A phenylalanine on an open strand edge is the landmark of this site on ribosome-binding factor A, a bacterial protein that helps the small ribosomal subunit mature. Helices flank the strand, and a nanobody was modelled across all of them.

Target sequence: MSFAVQEYKRTNRIGDQIKMEVADILTTKIRDPRIGFVTVTSVEVSDDLKHAKIFVTVQKDQDAKQAFMGLRKATGFVRAELSRRLQIRRVPEVAFLPDESTEKISHILDLLDRIEKEKR

Starting nanobody: QVQLQESGGGLVQAGGSLTLSCAVSGLTSNLKYMGWFRQAPGKEREFVAAIRLRRGSTYYTDSVKGRFTISRDNAKNTVFLQMNSLKPEDTAVYYCAAIFKFPNLVTGLKILAQYWGQGTQVTVSS

The two are predicted to dock like this:
């Protein structure tokens, strides 16, 4: 069994790079407190490299609607920052989307963070 | 960029042992947690074990406590899952996960980014 390993690895590598850069951009360049505590869970880059879907989970006890409003407001700035950071001719259009399929994973990670703070 | 590579999976008889490893390459300055998740056929991916890399604190799901041990080699950016007393219900694809944490103390934002390996199959025969 096989799949298109080279094409898959290229879009995965770009998606993984976008994930790290987006996390850094949101952390260091965005001042919108509505975003709060979020996890970038995956980035899907289209085969033609024109679109990037950035899947995000929001910590369960905060206002997800407000978080996505903040993320949506940041979209243009994030794309502009990606243009400066990625050495590609055309930066994909970006969209922040809720990742409901991994909500349990994000919840577990949040629990681990809380436990570590309590377990000194 | 960040890449996770699992190894050590295979077929083992019930009561046997396996050691999984996961090596992380690329930029790791914000890497805070690594862990193992598993997904059996027809089931959702479930948490198995995690380790906070800097302090070494470990956490396990109840069904593996006492049988599995997660450990790390920070010099090699590698984590291990020692699996002892394996049972058929441990059969799954095991995924390594890496969690990066980007806090902003000025704004209170906390951004996590998660990365997954490709998975390694563990099959426990009765």
């Amino acid at each position: 069994m096989s799949f298109a390993v080279q094409e898959y690895k290229r879009t995965n590598r770009i998606g993984d790079q976008i994930k790290m850069e987006v996390a850094d951009i949101l952390t260091t360049k965005i001042r919108d407190p509505r975003i709060g505590f979020v996890t970038v869970t995956s980035v899907e880059v289209s085969d033609d490299l024109k679109h990037a879907k950035i899947f995000v989970t929001v910590q369960k006890d905060q206002d997800a609607k407000q978080a996505f409003m903040g993320l949506r407001k940041a979209t243009g700035f994030v794309r502009a920052e990606l243009s400066r950071r990625l050495q590609i001719r055309r930066v994909p259009e970006v969209a922040f989307l809720p990742d409901e399929s991994t909500e349990k994973i994000s919840h577990i990670l949040d629990l681990l963070d809380r436990i570590e703070k309590e377990k000194r | 960029q960040v890449q996770l590579q699992e190894s050590g999976g295979g077929l083992v008889q019930a009561g046997g042992s396996l050691t999984l490893s996961c090596a992380v390459s690329g930029l790791t300055s914000n890497l805070k947690y690594m862990g193992w998740f598993r997904q059996a056929p027809g089931k959702e991916r479930e948490f198995v074990a995690a380790i906070r890399l800097r302090r070494g604190s470990t956490y396990y799901t109840d069904s593996v406590k006492g049988r599995f041990t997660i450990s790390r080699d920070n010099a090699k950016n590698t984590v291990f899952l020692q699996m002892n007393s394996l049972k058929p219900e441990d059969t799954a694809v095991y995924y390594c996960a890496a969690i990066f944490k980007f806090p902003n103390l000025v704004t209170g934002l906390k951004i996590l980014a998660q990365y997954w390996g490709q998975g390694t199959q563990v099959t426990v025969s009765s």

Every structure and every gain or loss of binding here was computed, not measured. Residues are numbered sequentially along each chain, with no antibody scheme.

At the start, the nanobody's CDR3 loop paired backbone to backbone with target Gly36, Val38 and Val40, around the landmark Phe37, and covered the neighboring helix from Asp16 to Thr27. Its framework and other loops met the target's C-terminal helix. Each mutant was made from the best design so far, the incumbent, and compared with it. All changes were in the binder.

## Positions 111 and 112

Changing isoleucine 111 to valine and leucine 112 to glycine gave a large predicted loss. Ile111 had rested against target Ala23, Leu26 and Thr27, while binder Leu112 had paired with the strand. The mutant could not be placed reliably, so it is only an inference that smaller side chains loosened this central segment.

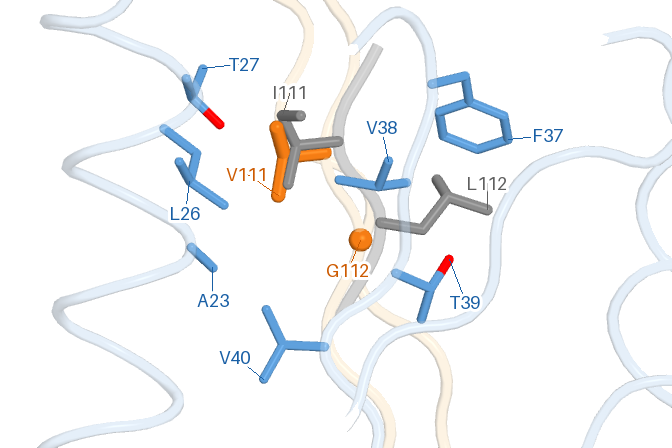
Isoleucine 111 to valine and leucine 112 to glycine, old side chains gray and new ones orange, with target residues including Ala23, Leu26 and Phe37 in blue. Throughout, dashed lines are the polar contacts of just the one model drawn; some don't hold up in repeat predictions, and the text doesn't count them.

## Positions 33 and 109

Tyrosine 33 to threonine with leucine 109 to serine was computed to be favorable, and both were kept. Ser109 gave up leucine's contact with target Ile35 but hydrogen-bonded to the Gly36 backbone, a natural partner for a small hydroxyl. In CDR1, position 33 switched its contact from target Glu116 to target Leu109.

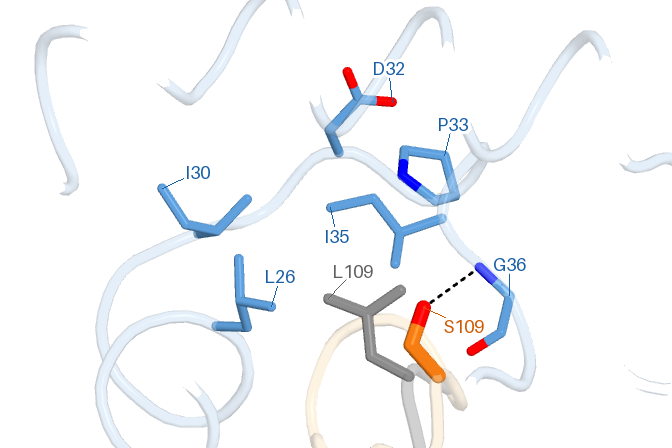
Leucine 109 to serine, near target Ile35 and Gly36.

## Positions 52 and 55

Arginine 52 to threonine and arginine 55 to leucine left predicted binding about level, so the incumbent stayed. In CDR2, Arg52's salt bridges to target Asp113 and Glu116 disappeared, but so did Arg55's like-charge encounter with target Arg120. The effects may have offset each other.

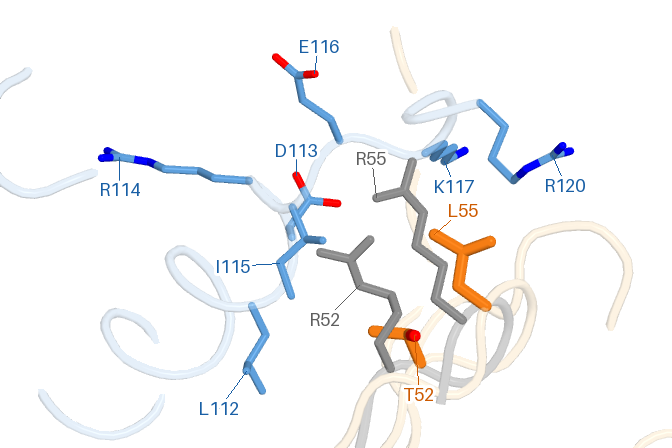
Arginine 52 to threonine and arginine 55 to leucine, with target Asp113, Glu116 and Arg120.

## Positions 112 and 114

With leucine 112 to lysine and glutamine 114 to leucine, the nanobody was predicted to bind more tightly and became the incumbent. Both positions kept their backbone bonds to the strand. Lys112 also formed salt bridges with target Asp110 and Asp113, plausibly tying CDR3 to the acidic C-terminal helix, while Leu114 touched target Thr41 as glutamine had.

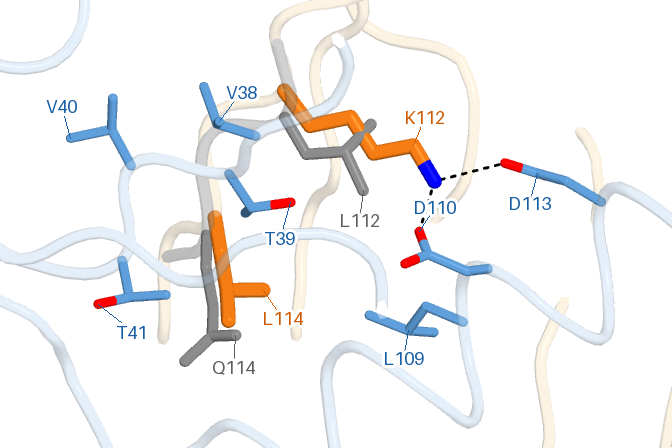
Leucine 112 to lysine and glutamine 114 to leucine, with target Thr39, Thr41, Asp110 and Asp113.

## Positions 101, 103 and 107

Lysine 101 to proline, proline 103 to glutamine and threonine 107 to leucine were predicted to impair binding severely. Pro101 lost lysine's salt bridge to target Asp113, and Leu107 only grazed target Ile30 where threonine had leaned on Arg31. Position 103 stayed marginal. The whole pose shifted, perhaps because relocating a rigid proline reshaped CDR3.

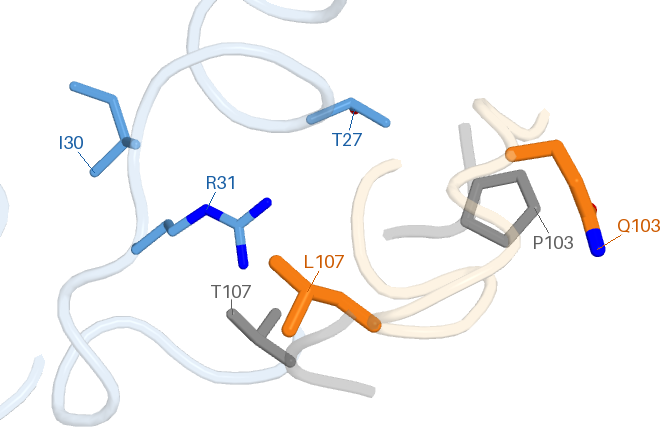
Threonine 107 to leucine and proline 103 to glutamine, near target Thr27, Ile30 and Arg31.

## Positions 57 and 111

Serine 57 to threonine plus isoleucine 111 to serine made a far poorer predicted binder. Ser111 hydrogen-bonded to target Thr27 but no longer reached Leu26 or Val38, suggesting that polar bonds could not replace hydrocarbon in this hollow. In CDR2, Thr57 also lost serine's hydrogen bond to target Glu116.

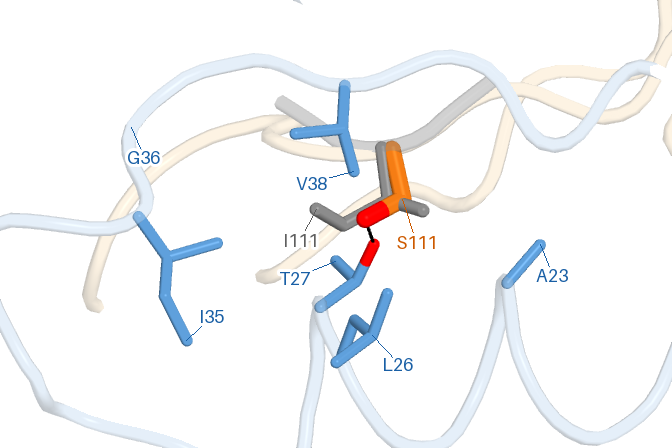
Isoleucine 111 to serine, among target Ala23, Leu26, Thr27 and Val38.

## Positions 59, 110 and 114

Tyrosine 59 to valine, lysine 110 to proline and leucine 114 to glycine were computed to be highly unfavorable. No trustworthy complex emerged. Tyr59 had contacted target Leu112 and Glu116, and the other positions had paired with the strand. Proline has no backbone NH to donate and glycine adds flexibility, so that pairing may have suffered.

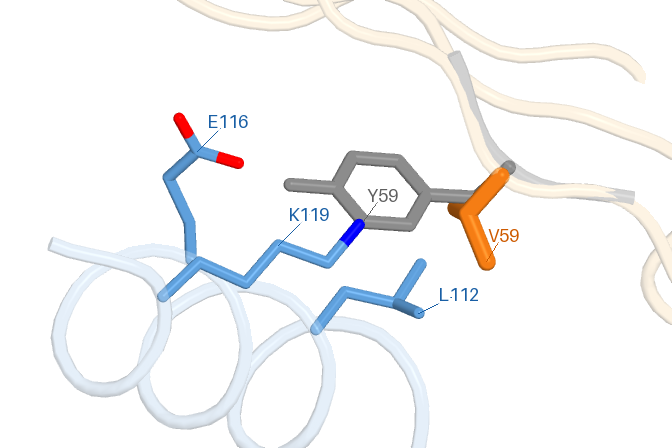
Tyrosine 59 to valine, laid onto the earlier design's pose beside target Leu112 and Glu116.

## Positions 108 and 111

Glycine 108 to proline with isoleucine 111 to leucine brought a large predicted loss. Gly108 had merely brushed target Phe37, whereas Ile111 had nestled among target Ala23, Leu26 and Val38. The new pose was too uncertain to interpret, though a stiffened loop or leucine's different branching could have spoiled the fit.

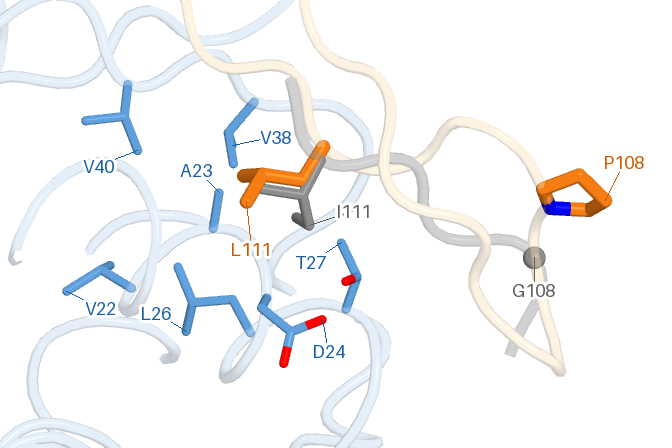
Isoleucine 111 to leucine and glycine 108 to proline, with target Ala23, Leu26 and Val38.

## Positions 55, 100 and 115

The mutant carrying arginine 55 to valine, phenylalanine 100 to isoleucine and tyrosine 115 to tryptophan was predicted to bind more weakly. Each change removed something: position 55's salt bridge to target Glu116, position 100's contact with target Met20, and position 115's hydrogen bonds to the target backbone at Asp16 and Met20. Tryptophan still covered that helix but lacked tyrosine's hydroxyl.

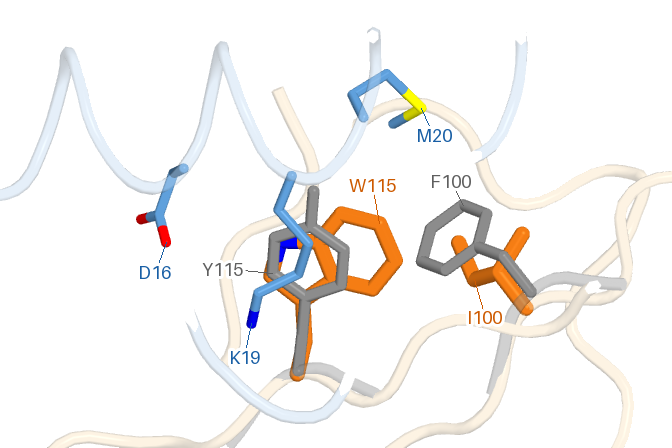
Tyrosine 115 to tryptophan and phenylalanine 100 to isoleucine, beside target Asp16, Lys19 and Met20.

## Positions 110 and 115

Lysine 110 to arginine and tyrosine 115 to glutamate were predicted to impair binding. Arg110 remained near the like charge of target Lys117 and lost the backbone bond to Gly36. Glu115 gained a salt bridge to target Lys19, but abandoned Met20 and sat close to acidic Asp16, probably a poor exchange.

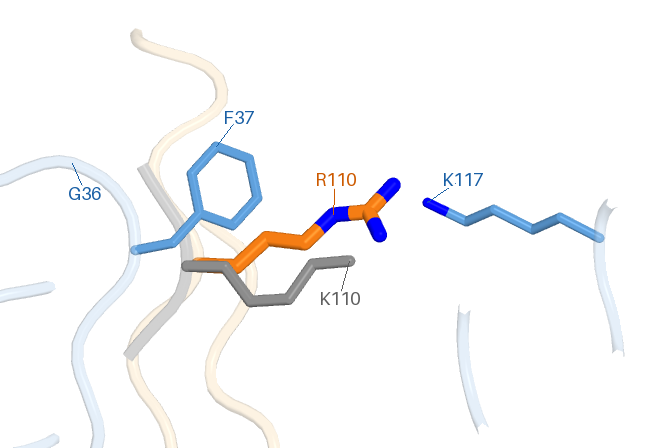
Lysine 110 to arginine, with target Gly36, Phe37 and Lys117.

## Positions 112 and 115

Lysine 112 to isoleucine with tyrosine 115 to tryptophan produced a much poorer predicted binder. Ile112 preserved the strand pairing and touched target Leu109, but the salt bridges to Asp110 and Asp113 were gone. Trp115 again lacked tyrosine's hydrogen bonds. Added hydrophobic contact apparently did not repay these polar losses.

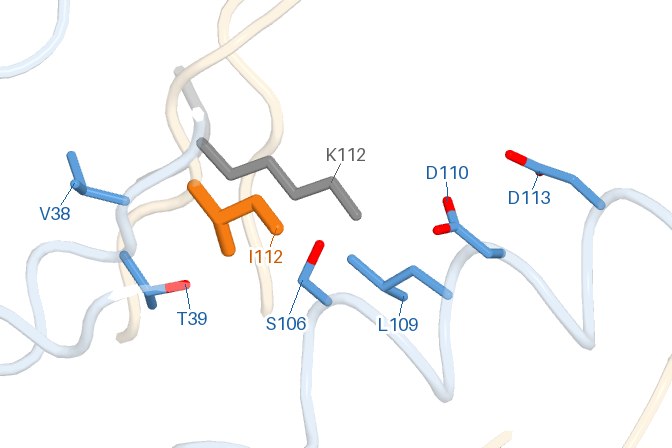
Lysine 112 to isoleucine, near target Thr39, Leu109, Asp110 and Asp113.

## Positions 110 and 113

Lysine 110 to glycine and alanine 113 to leucine yielded a predicted gain and were carried forward. Alanine had touched only target Lys19, while leucine also reached Met20, Ala23 and Val40, seemingly filling space between helix and strand. Gly110 lost its contacts with target Gly36 and Phe37, but kept the Val38 backbone bond and removed a positive charge near Lys117. Either change could have helped.

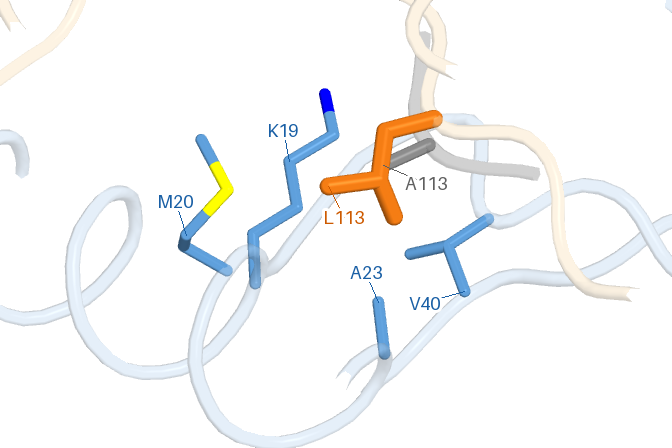
Alanine 113 to leucine, among target Lys19, Met20, Ala23 and Val40.

## Positions 53 and 101

Leucine 53 to valine with lysine 101 to glutamate was computed to be unfavorable. Position 53 had no consistent target contact in either form. The likelier cause was the charge reversal at 101, which turned a salt bridge with target Asp113 into a meeting of negative charges.

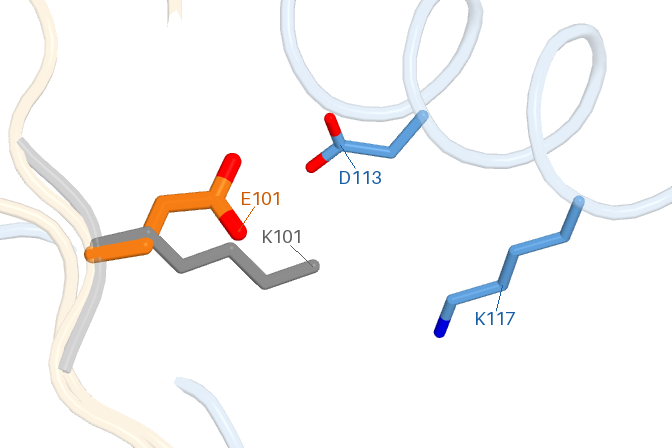
Lysine 101 to glutamate, near target Asp113 and Lys117.

## Positions 109 and 112

After serine 109 to isoleucine and lysine 112 to leucine, the nanobody was predicted to bind more weakly. Ile109 met target Thr27, Ile30 and Ile35 but forfeited the hydrogen bond to Gly36. Binder Leu112 held the strand without bridging to target Asp110 and Asp113. Once more, specific polar partners seemed to matter more than extra hydrocarbon.

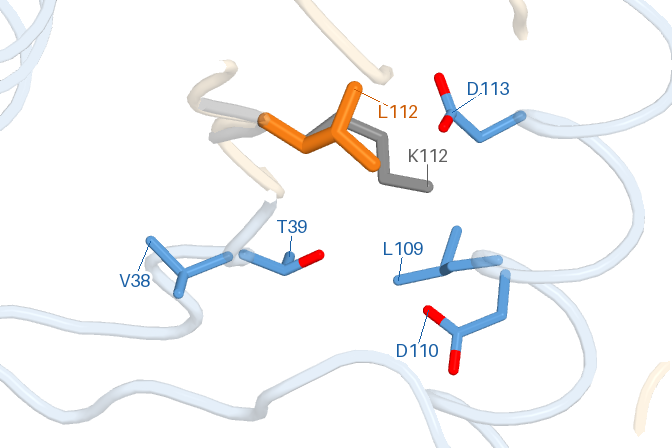
Lysine 112 to leucine, with target Thr39, Asp110 and Asp113.

## Positions 33 and 106

Threonine 33 to leucine and valine 106 to alanine were predicted to improve binding, giving a new incumbent. Leu33 lightly touched target Leu109 and Leu112, where threonine by then had no lasting contact. Ala106 lay against target Arg31 just as valine had. These small differences do not clearly explain the gain.

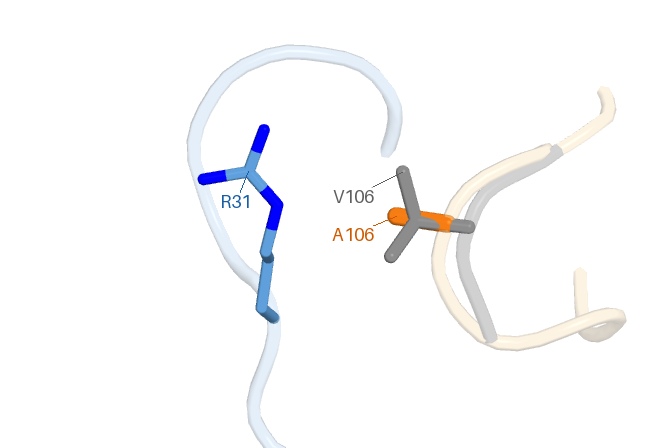
Valine 106 to alanine, beside target Arg31.

## Positions 30, 55 and 59

Asparagine 30 to arginine, arginine 55 to tyrosine and tyrosine 59 to arginine made a better predicted binder, and all were kept. Position 30 stayed off the target. Tyr55 shed both a salt bridge to target Glu116 and a repulsion from Arg120. Arg59 still lay against target Leu112, without tyrosine's hydrogen bond to Glu116. Elsewhere, binder Leu27 gained contact with target Met20, but the contacts offer no clear cause.

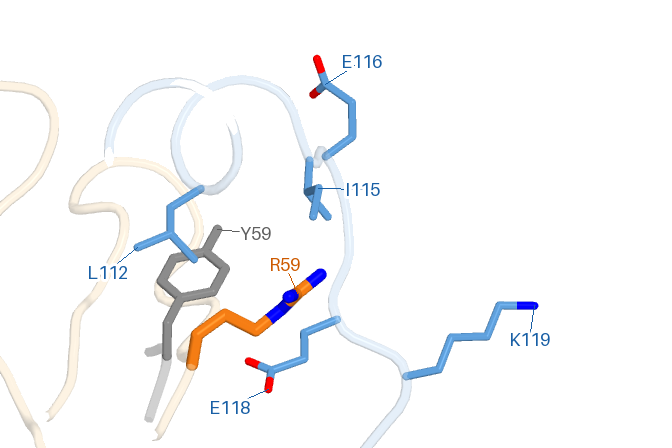
Tyrosine 59 to arginine, near target Leu112, Ile115 and Glu116.

## Positions 59 and 101

Arginine 59 to tyrosine with lysine 101 to glutamate resulted in a predicted loss. Tyr59 added contact with target Ile115, but Glu101 let go of target Asp113, and binder Arg52 lost its salt bridge to target Glu116. Glutamate at 101 had accompanied a loss before, making it the stronger suspect.

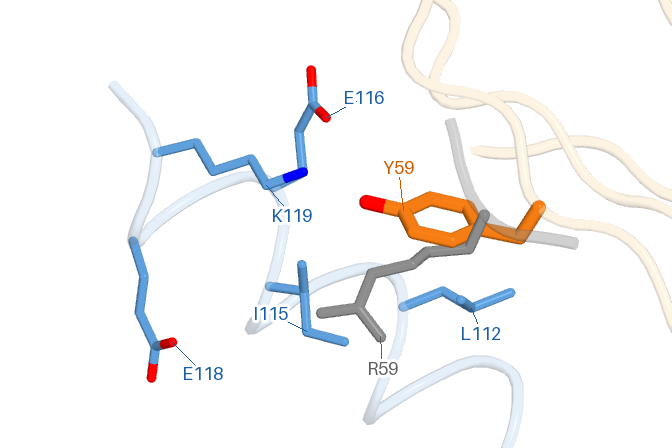
Arginine 59 to tyrosine, near target Leu112, Ile115 and Glu116.

## What the target wants

The best design was the incumbent formed by the changes at 30, 55 and 59, a far better predicted binder than the start. Its accumulated changes were Arg30, Leu33, Tyr55, Arg59, Ala106, Ser109, Gly110, Lys112, Leu113 and Leu114.

Final sequence: QVQLQESGGGLVQAGGSLTLSCAVSGLTSRLKLMGWFRQAPGKEREFVAAIRLRYGSTRYTDSVKGRFTISRDNAKNTVFLQMNSLKPEDTAVYYCAAIFKFPNLATGSGIKLLYWGQGTQVTVSS

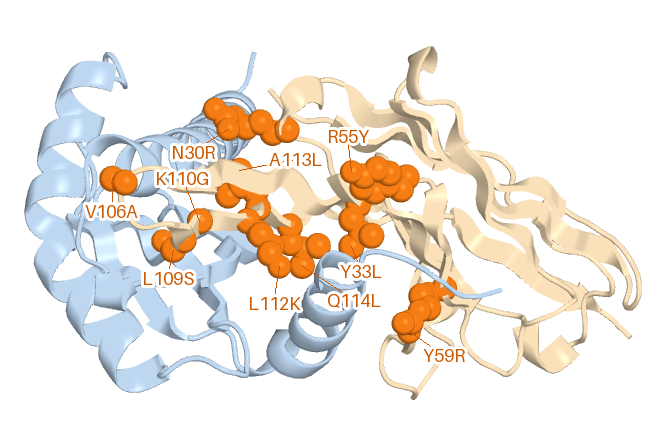
The final complex, with the target pale blue, the binder pale orange and side chains that differ from the start as orange spheres.

No change was tested alone, so preferences at single positions are inferences. The predictions favored a CDR3 whose backbone at 110, 112 and 114 paired with target Val38 and Val40. Between those positions, hydrophobic Ile111 and Leu113 filled the space between the target's strand and the helix bearing Ala23. Binder framework residues Phe37, Phe47 and Trp116 covered the hydrophobic face of the C-terminal helix, though they were never varied.

Around that core, the predictions favored matched polar groups: lysines at 101 and 112 for the target's acidic patch at Asp110 and Asp113, serine at 109 for the target's Gly36 backbone, and tyrosine at 115 beside target Asp16 and Lys19.

They disfavored mutants that replaced binder Ile111, even with valine or leucine, removed the positive charge at 101 or 112, or swapped Tyr115 for tryptophan or glutamate. New prolines in CDR3 and glycine at 112 or 114 all accompanied large predicted losses, although glycine was accepted at 110.